# Shaping a helical minibinder for a bacterial cytoplasmic protein

A loop glutamate was the most distinctive residue of this site, held in salt bridges by arginines of the starting binder. The target was a bacterial cytoplasmic protein, possibly a single domain of it, and the binder was a helical miniprotein of 90 residues. All structures and binding outcomes here were computed predictions, and none was measured in an experiment.

Target sequence: MNKIAFFAFKEEPMCFIHVLLNALDAAEKGLEVKVVLEGASTKLIPELFSEKSVLYNLFQKCLEKNLIAGVCKACAQKMGTLEVAKEKGLEILEDMYGHAGMANFIKKGYTIITL

Starting binder: SSAFQEALRRKEISPKHFQVFLQARARMRQALRERAERAGGAMSDEERDELERRLEAKLEEFVVENVRAGLSPEQLRAKAAEFDALVAAN

Predicted starting complex, target first:
């Protein structure tokens, strides 16, 4: 069974929405899927939990399906969103010098796709 | 768990109830990481993963049971604090 880990780097909601759509589609088609918020995408964290955001419903679906592996600690700290991430119960990843690393996913058999 | 997924599909778990679940799971995972750190590597990665899966399933069952019993998100949050204490006590 193919395992995919989407690492989302871009802050633009129109880019990020496609990360969520691809993750949901891949999971519905039987793939094992994880999404990691990295880099500038960690800026989106408060918006992802706002019911007014176009991203809200898709993100909720991903959370319910346990597709969100976590967010990069150092990146969220730099973007000022780390405390919101913690408050909202997102997993905080710091395995690569305080950042969310790809290597542990690769060791577990995931294909890495960066968006 | 299957009961948890069914409750989600049926919209029995409101967004606020689900937020309580997410927060409780994050606290449980943090407590497990701290416990593994204190163990100094005595617990293998596989042992940590299995314990986490087992406790997460228990948390899911706990949430479904209490939501179906009619607890509000605030009441669920208060009860979930009791779950945290049980996790910390091993």
């Amino acid at each position: 069974m193919n395992k995919i880990a989407f690492f989302a780097f871009k802050e633009e909601p129109m880019c990020f929405i496609h990360v969520l759509l691809n993750a949901l589609d891949a999971a519905e088609k039987g793939l094992e899927v994880k999404v990691v918020l990295e880099g500038a995408s960690t800026k989106l964290i408060p918006e992802l939990f706002s019911e007014k955001s176009v991203l809200y419903n898709l993100f909720q679906k991903c959370l319910e399906k346990n597709l969100i592996a976590g967010v990069c600690k150092a990146c969220a700290q730099k973007m000022g969103t780390l405390e919101v991430a913690k408050e909202k119960g997102l997993e905080i990843l710091e395995d690569m010098y305080g950042h969310a690393g790809m290597a542990n996913f690769i060791k577990k058999g995931y294909t890495i796709i960066t968006l | 768990s299957s009961a948890f997924q069914e409750a989600l599909r049926r919209k029995e778990i409101s967004p606020k109830h689900f937020q309580v679940f997410l927060q409780a799971r994050a606290r449980m995972r943090q407590a497990l990481r701290e416990r593994a750190e204190r163990a100094g590597g005595a617990m293998s990665d596989e042992e940590r993963d299995e314990l986490e899966r087992r406790l997460e399933a228990k948390l899911e069952e706990f949430v479904v049971e209490n939501v179906r019993a009619g607890l509000s998100p605030e009441q669920l949050r208060a009860k979930a604090a009791e779950f945290d204490a049980l996790v910390a006590a091993n």

The binder's helix 2 supplied most of the interface. It ran from the target's Tyr56, Leu63 and Glu64, past Asn66 and the stretch from Glu87 to Gly89, to that glutamate, Glu91. In each round a script made changes to the template, meaning the best binder so far, and the variant was compared with it.

## Helix 2 and the target's Glu91 loop

Round 1 tried Pro15Leu/Arg29Thr. Pro15 had only grazed the target's Tyr56, while Arg29 formed a salt bridge with its Glu91. The variant was predicted to bind far worse, with no reliable placement on the target. Threonine is too short and uncharged to replace that bridge, a likely cost, though losing the rigid proline may also have mattered.

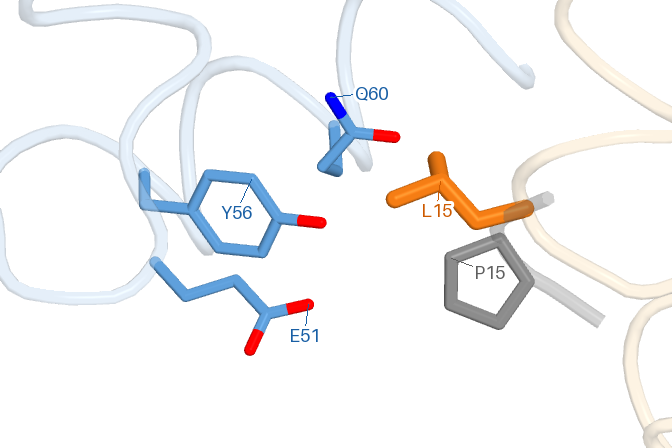
Pro15Leu near the target's Glu51, Tyr56 and Gln60, with the old side chain gray, the new one orange and target residues blue. The close-ups each come from a single predicted structure, whose polar contacts are dashed; the text follows the consensus of the predictions, so the two can differ.

Round 2 paired Gln19Lys with Arg29Tyr, the latter again replacing a partner of Glu91. Gln19 had lain against the target's Lys88 and hydrogen-bonded to its backbone. Predicted binding was far worse, and no dependable complex emerged. Lysine may have been repelled by Lys88, and tyrosine offered Glu91 no positive charge.

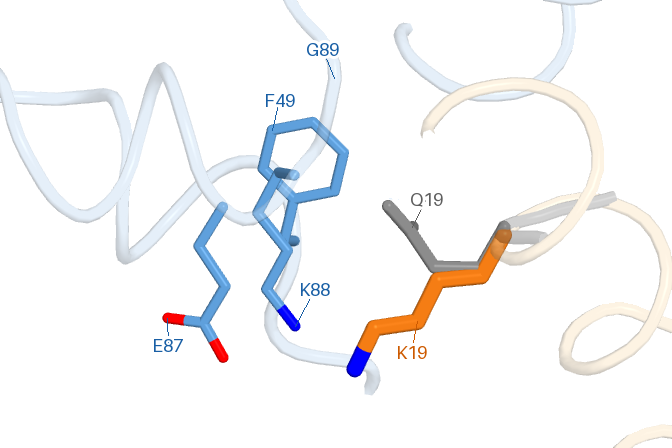
Gln19Lys, laid onto the template's pose, with the target's Phe49, Glu87, Lys88 and Gly89.

In round 3, Glu6Arg/Arg35Met altered residues of helices 1 and 2 that had no lasting contact with the target. The variant was predicted to bind about as well as the template and was not kept. Neither new side chain engaged the target, which probably explained the tolerance.

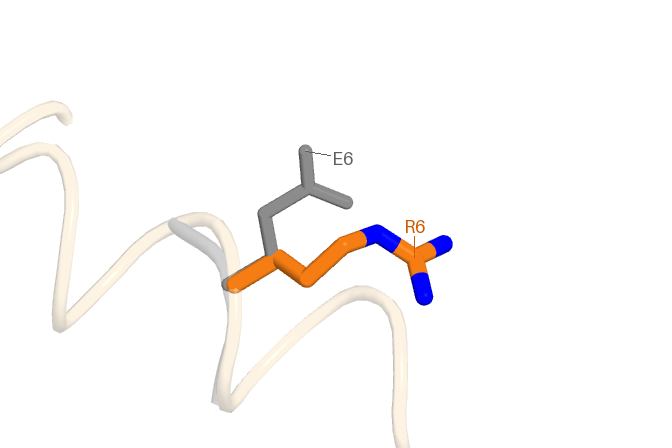
Glu6Arg, with no target residue close enough to draw.

Ala26Val/Arg29Val came in round 4. Ala26 had rested on the target's Gly89, one helical turn from the bridge between Arg29 and Glu91. This pair was predicted to bind far worse and gave no trustworthy pose. Besides the missing charge, the branched valines may have crowded the target's loop or weakened the binder's helix.

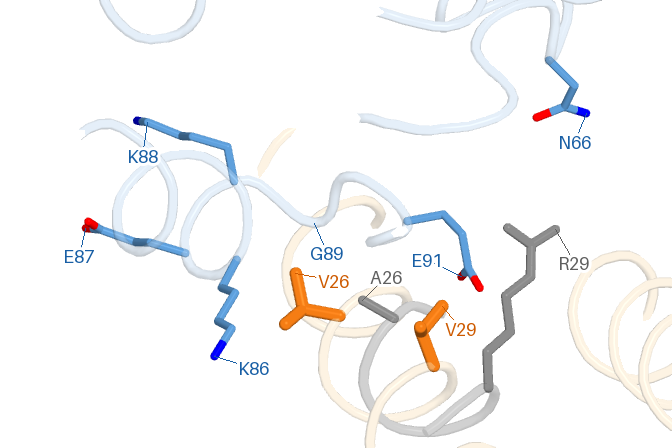
Ala26Val/Arg29Val with the target's Asn66, Lys86 to Gly89, and Glu91.

Round 5 introduced Gln19Phe/Gln23Met, replacing the glutamines that hydrogen-bonded to the backbone of the target's Lys88 and Glu87, respectively. The prediction was for far worse binding, with the binder's position left uncertain. Neither replacement can donate a side-chain hydrogen bond, so the target's backbone presumably lost its partners. The starting design remained the template.

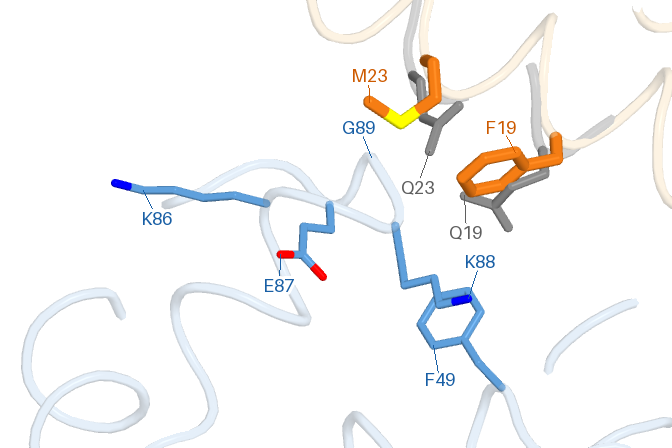
Gln19Phe/Gln23Met with the target's Phe49 and Lys86 to Gly89.

## Helix 1 and the patch at Leu63 and Glu64

Round 6 tested Ala7Leu/Ile13Phe, in helix 1 and the loop after it, where neither residue steadily touched the target. The variant was predicted to bind worse. The new side chains made no steady contact either, but Gln19 lost its hydrogen bond to the target's Lys88, while Leu22 and Arg29 gained packing against its Gly89 and Glu91. The added bulk may have nudged helix 2, trading a directional bond for less useful contact.

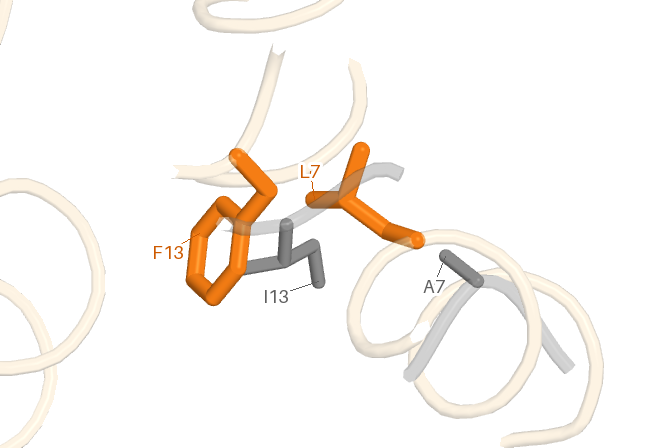
Ala7Leu/Ile13Phe, with no target residue within drawing range.

Leu8Ile/Ala26Met followed in round 7. Leu8 had leaned on the target's Glu64, and Ala26 on its Gly89. Binding was predicted to be worse. Both replacements kept the same partners, so the contacts did not explain the decline. A poorer fit of either side chain was possible.

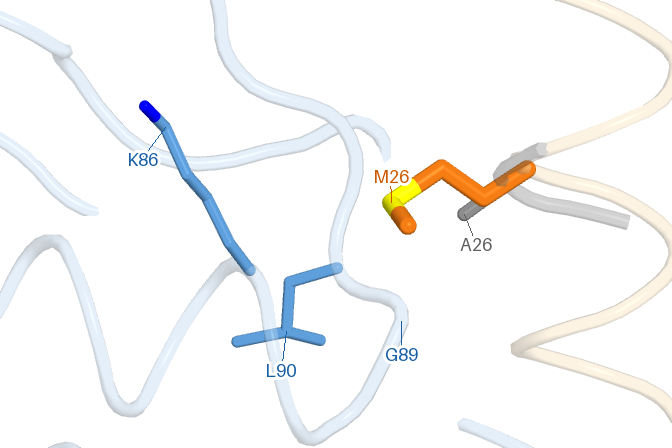
Ala26Met beside the target's Lys86, Gly89 and Leu90.

Round 8 made Lys16Glu/Phe18Leu. Lys16 had no steady partner, whereas Phe18 sat against the target's Leu63 and Glu64. The variant was predicted to bind better and became the template. Leu18 kept both contacts and Glu16 made no steady one, while Gln19 now reached the target's Phe49 and Leu22 its Gly89. The smaller leucine may have let helix 2 settle more closely, although this round could not separate the two changes.

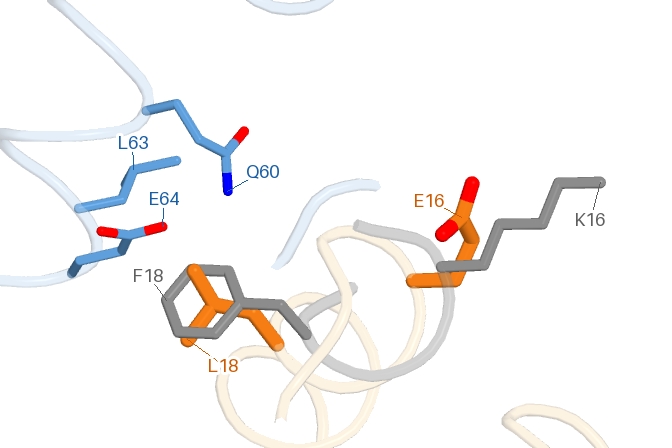
Lys16Glu/Phe18Leu with the target's Gln60, Leu63 and Glu64.

In round 9 the changes were Pro15Lys/Ala24Met. Pro15 brushed the target's Tyr56 and Gln60, and Ala24 had no regular contact. The result was worse predicted binding. Lys15 lay against Gln60, while Met24 found no partner. Proline often suits the start of a helix, and its rigidity may have been worth more than the added contact.

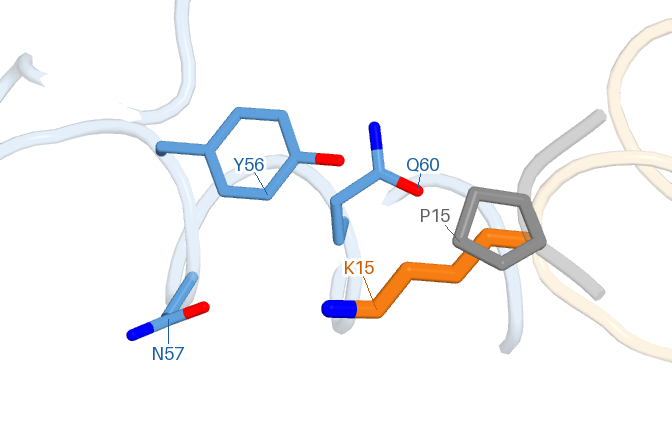
Pro15Lys near the target's Tyr56, Asn57 and Gln60.

## The middle of helix 2, facing Asn66 and Glu91

Round 10 applied Leu22Ala/Arg25Gln. Leu22 had spanned the target's Leu63 and Gly89, and Arg25 hydrogen-bonded to its Asn66. The variant was predicted to bind far worse and could not be placed with confidence. Alanine probably left a gap in the central hydrophobic contact, and glutamine, though able to hydrogen-bond, may have fallen short of Asn66.

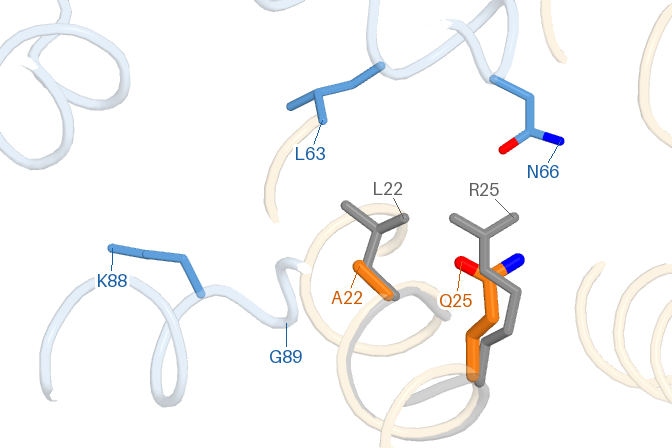
Leu22Ala/Arg25Gln, overlaid on the template's pose, with the target's Leu63, Asn66, Lys88 and Gly89.

Leu18Ile/Arg33Leu, in round 11, replaced the leucine on the target's Leu63 and Glu64 and the other arginine bridging to its Glu91. Far worse binding was predicted, without a reliable pose. Leucine could not preserve the salt bridge, and isoleucine, which branches nearer the backbone, may have fitted poorly at position 18.

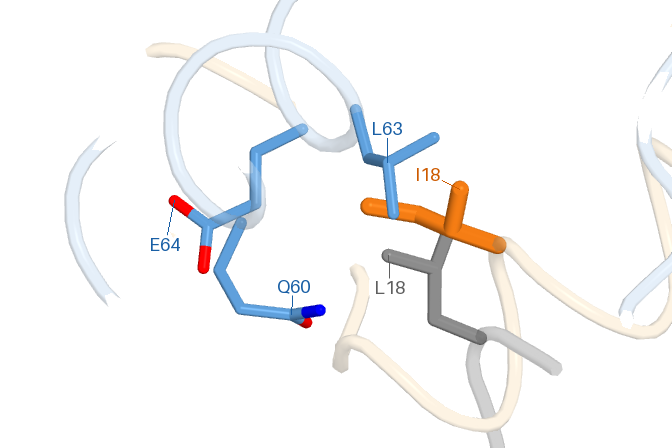
Leu18Ile with the target's Gln60, Leu63 and Glu64.

Round 12 combined Arg25Ser and Arg29Lys, at the binder's links to the target's Asn66 and Glu91. This variant was predicted to bind far worse, and its position was again unresolved. Serine was probably too short for Asn66. Lysine kept the charge but lacked arginine's broad hydrogen-bonding head, and whether it could have served alone remained unknown.

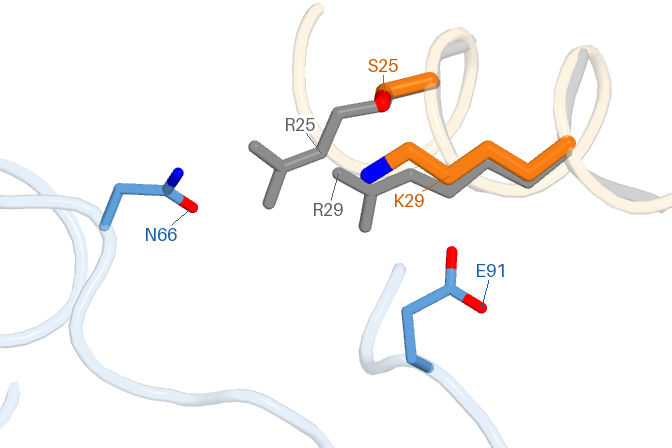
Arg25Ser/Arg29Lys, superposed on the template's pose, with the target's Asn66 and Glu91.

Round 13 brought Gln30Arg/Ala81Pro, in helices 2 and 4, neither at a position in steady contact with the target. The pair was predicted to bind better and was carried forward as the template. Both new residues also stayed out of steady contact, leaving the gain without a direct explanation. Arg30 may have added positive charge in the vicinity of the target's Glu91, or Pro81 may have adjusted the binder's fold.

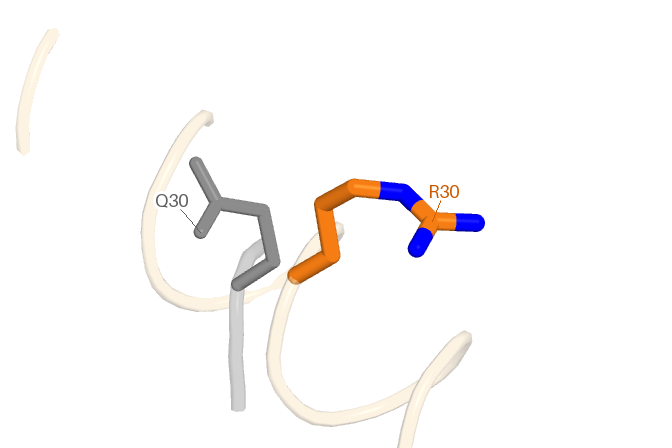
Gln30Arg, with no target residue near enough to show.

## The target's helix from Tyr56 to Glu64

Round 14 tried Pro15Leu/Ala26Met, with Pro15 lightly touching the target's Tyr56 and Gln60 and Ala26 seated on its Gly89. Predicted binding was far worse. Leu15 pressed against Tyr56 and Gln60, but Met26 only skimmed the target's Lys86, Gly89, Leu90 and Glu91. Gln23 gained packing on the target's Glu87, while Gln19 lost its packing on Lys88 and Arg33 its bridge to Glu91. The larger side chains may have levered helix 2 away from those partners.

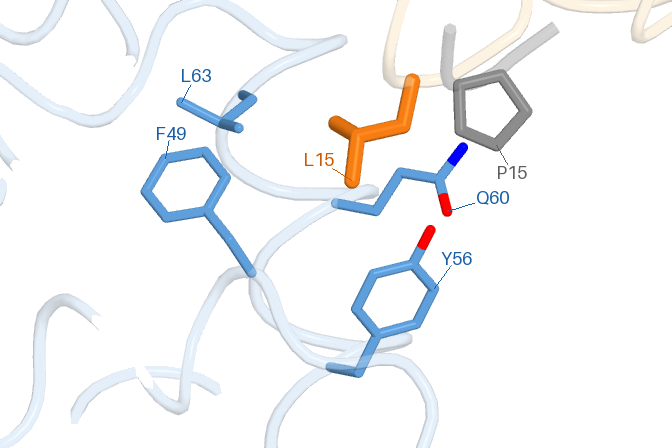
Pro15Leu with the target's Phe49, Tyr56, Gln60 and Leu63.

Pro15Lys/Leu18Phe, in round 15, changed the same proline along with the leucine on the target's Leu63 and Glu64. The variant was predicted to bind worse. Lys15 lay on the target's Tyr56 and Phe18 kept the leucine's partners, but Leu22 lost contact with Leu63. The ring may have displaced its neighbor, though losing the proline could also have contributed.

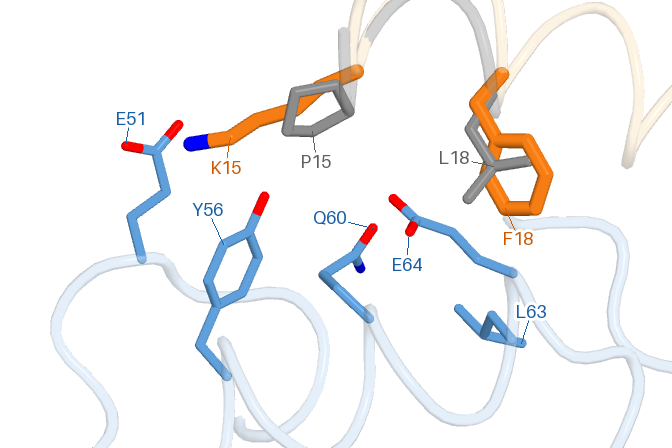
Pro15Lys/Leu18Phe with the target's Glu51, Tyr56, Gln60, Leu63 and Glu64.

Round 16 tested Ala24Met/Glu61Ala, at binder positions in helices 2 and 3 with no steady target contact. Predicted binding was essentially unchanged, and the template stayed. Neither replacement engaged the target. The apparent tolerance of Met24 suggested that Pro15Lys had been the costlier change in round 9.

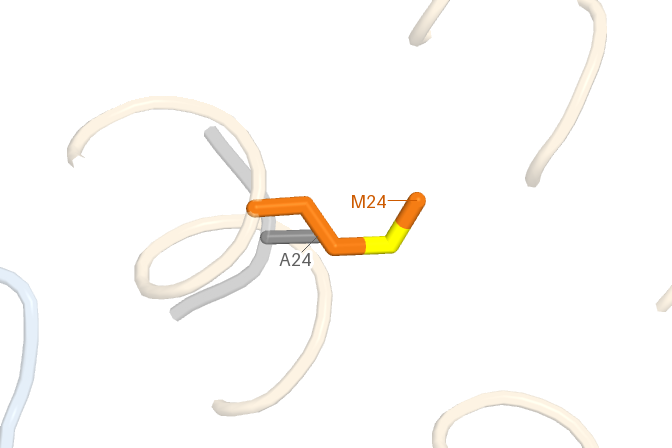
Ala24Met, with no target residue close enough to appear.

In round 17, Leu18Phe was joined by Gly41Pro. Leu18 rested on the target's Leu63 and Glu64, while Gly41 lay in a binder loop without target contact. The prediction was for worse binding. Phe18 touched the same residues and Pro41 none, so the contacts gave no clear cause. The ring may have been too bulky, or proline may have strained the loop.

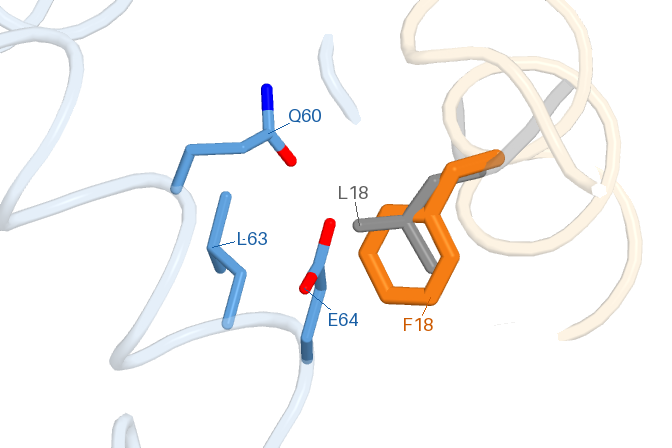
Leu18Phe beside the target's Gln60, Leu63 and Glu64.

Round 18 paired Leu18Phe, again at the Leu63 and Glu64 patch, with Val64Leu, at a helix 3 position that had no steady target contact. This variant too was predicted to bind worse. Phe18 retained both partners, the binder's Leu64 found none, and its Gln5 gained a hydrogen bond to the backbone of the target's Glu64. Phenylalanine had now accompanied a decline with several different companion changes, which suggested that leucine fitted position 18 better.

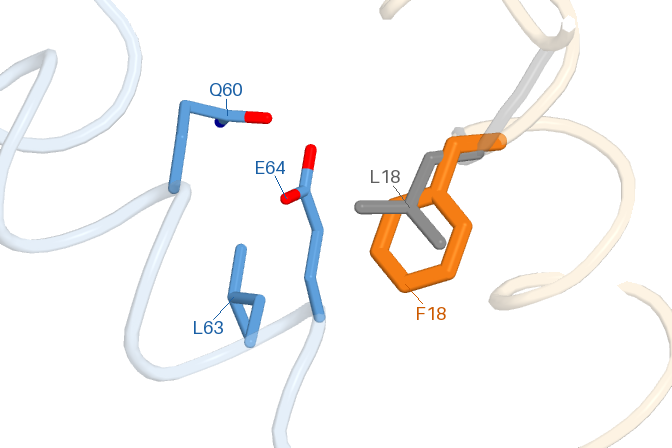
Leu18Phe against the target's Gln60, Leu63 and Glu64.

## The interface as a whole

The best design came from round 13 and carried Lys16Glu/Phe18Leu/Gln30Arg/Ala81Pro. It was predicted to bind better than the start, with a confidently modelled interface that kept the original hydrogen bonds and salt bridges. The extra contacts with the target's Phe49 and Gly89 seen in round 8 were not evident in this model, and the binder's Glu16 lay near the like-charged target Glu51, a possible liability.

Final binder: SSAFQEALRRKEISPEHLQVFLQARARMRRALRERAERAGGAMSDEERDELERRLEAKLEEFVVENVRAGLSPEQLRAKAPEFDALVAAN

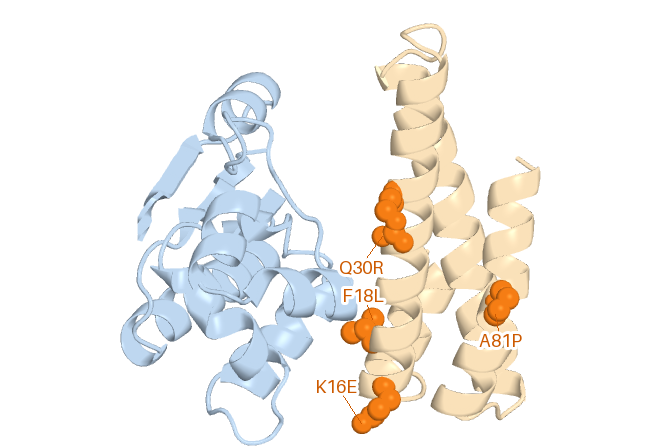
The final complex, with the target pale blue, the binder pale orange and the side chains that differ from the start as orange spheres.

The predictions favored a binder helix with hydrophobic side chains of moderate size at one end and long polar ones further along. Leucines at 8, 18 and 22 covered the target's Leu63 and Glu64, and a small alanine at 26 sat over its Gly89. Glutamines at 19 and 23 bonded to the backbone of the target's Lys88 and Glu87, Arg25 reached its Asn66, and Arg29 and Arg33 paired with its Glu91. Proline was preferred at 15, despite touching the target so lightly.

Because every change came in a pair, these preferences were inferences. The predictions argued against replacing those glutamines and arginines, shrinking Leu22, enlarging Ala26, putting phenylalanine or isoleucine at 18, or giving up Pro15 for more contact. Positions outside the interface left more room for change, but even there the predictions favored preserving the fit of helix 2 and its polar links to the target.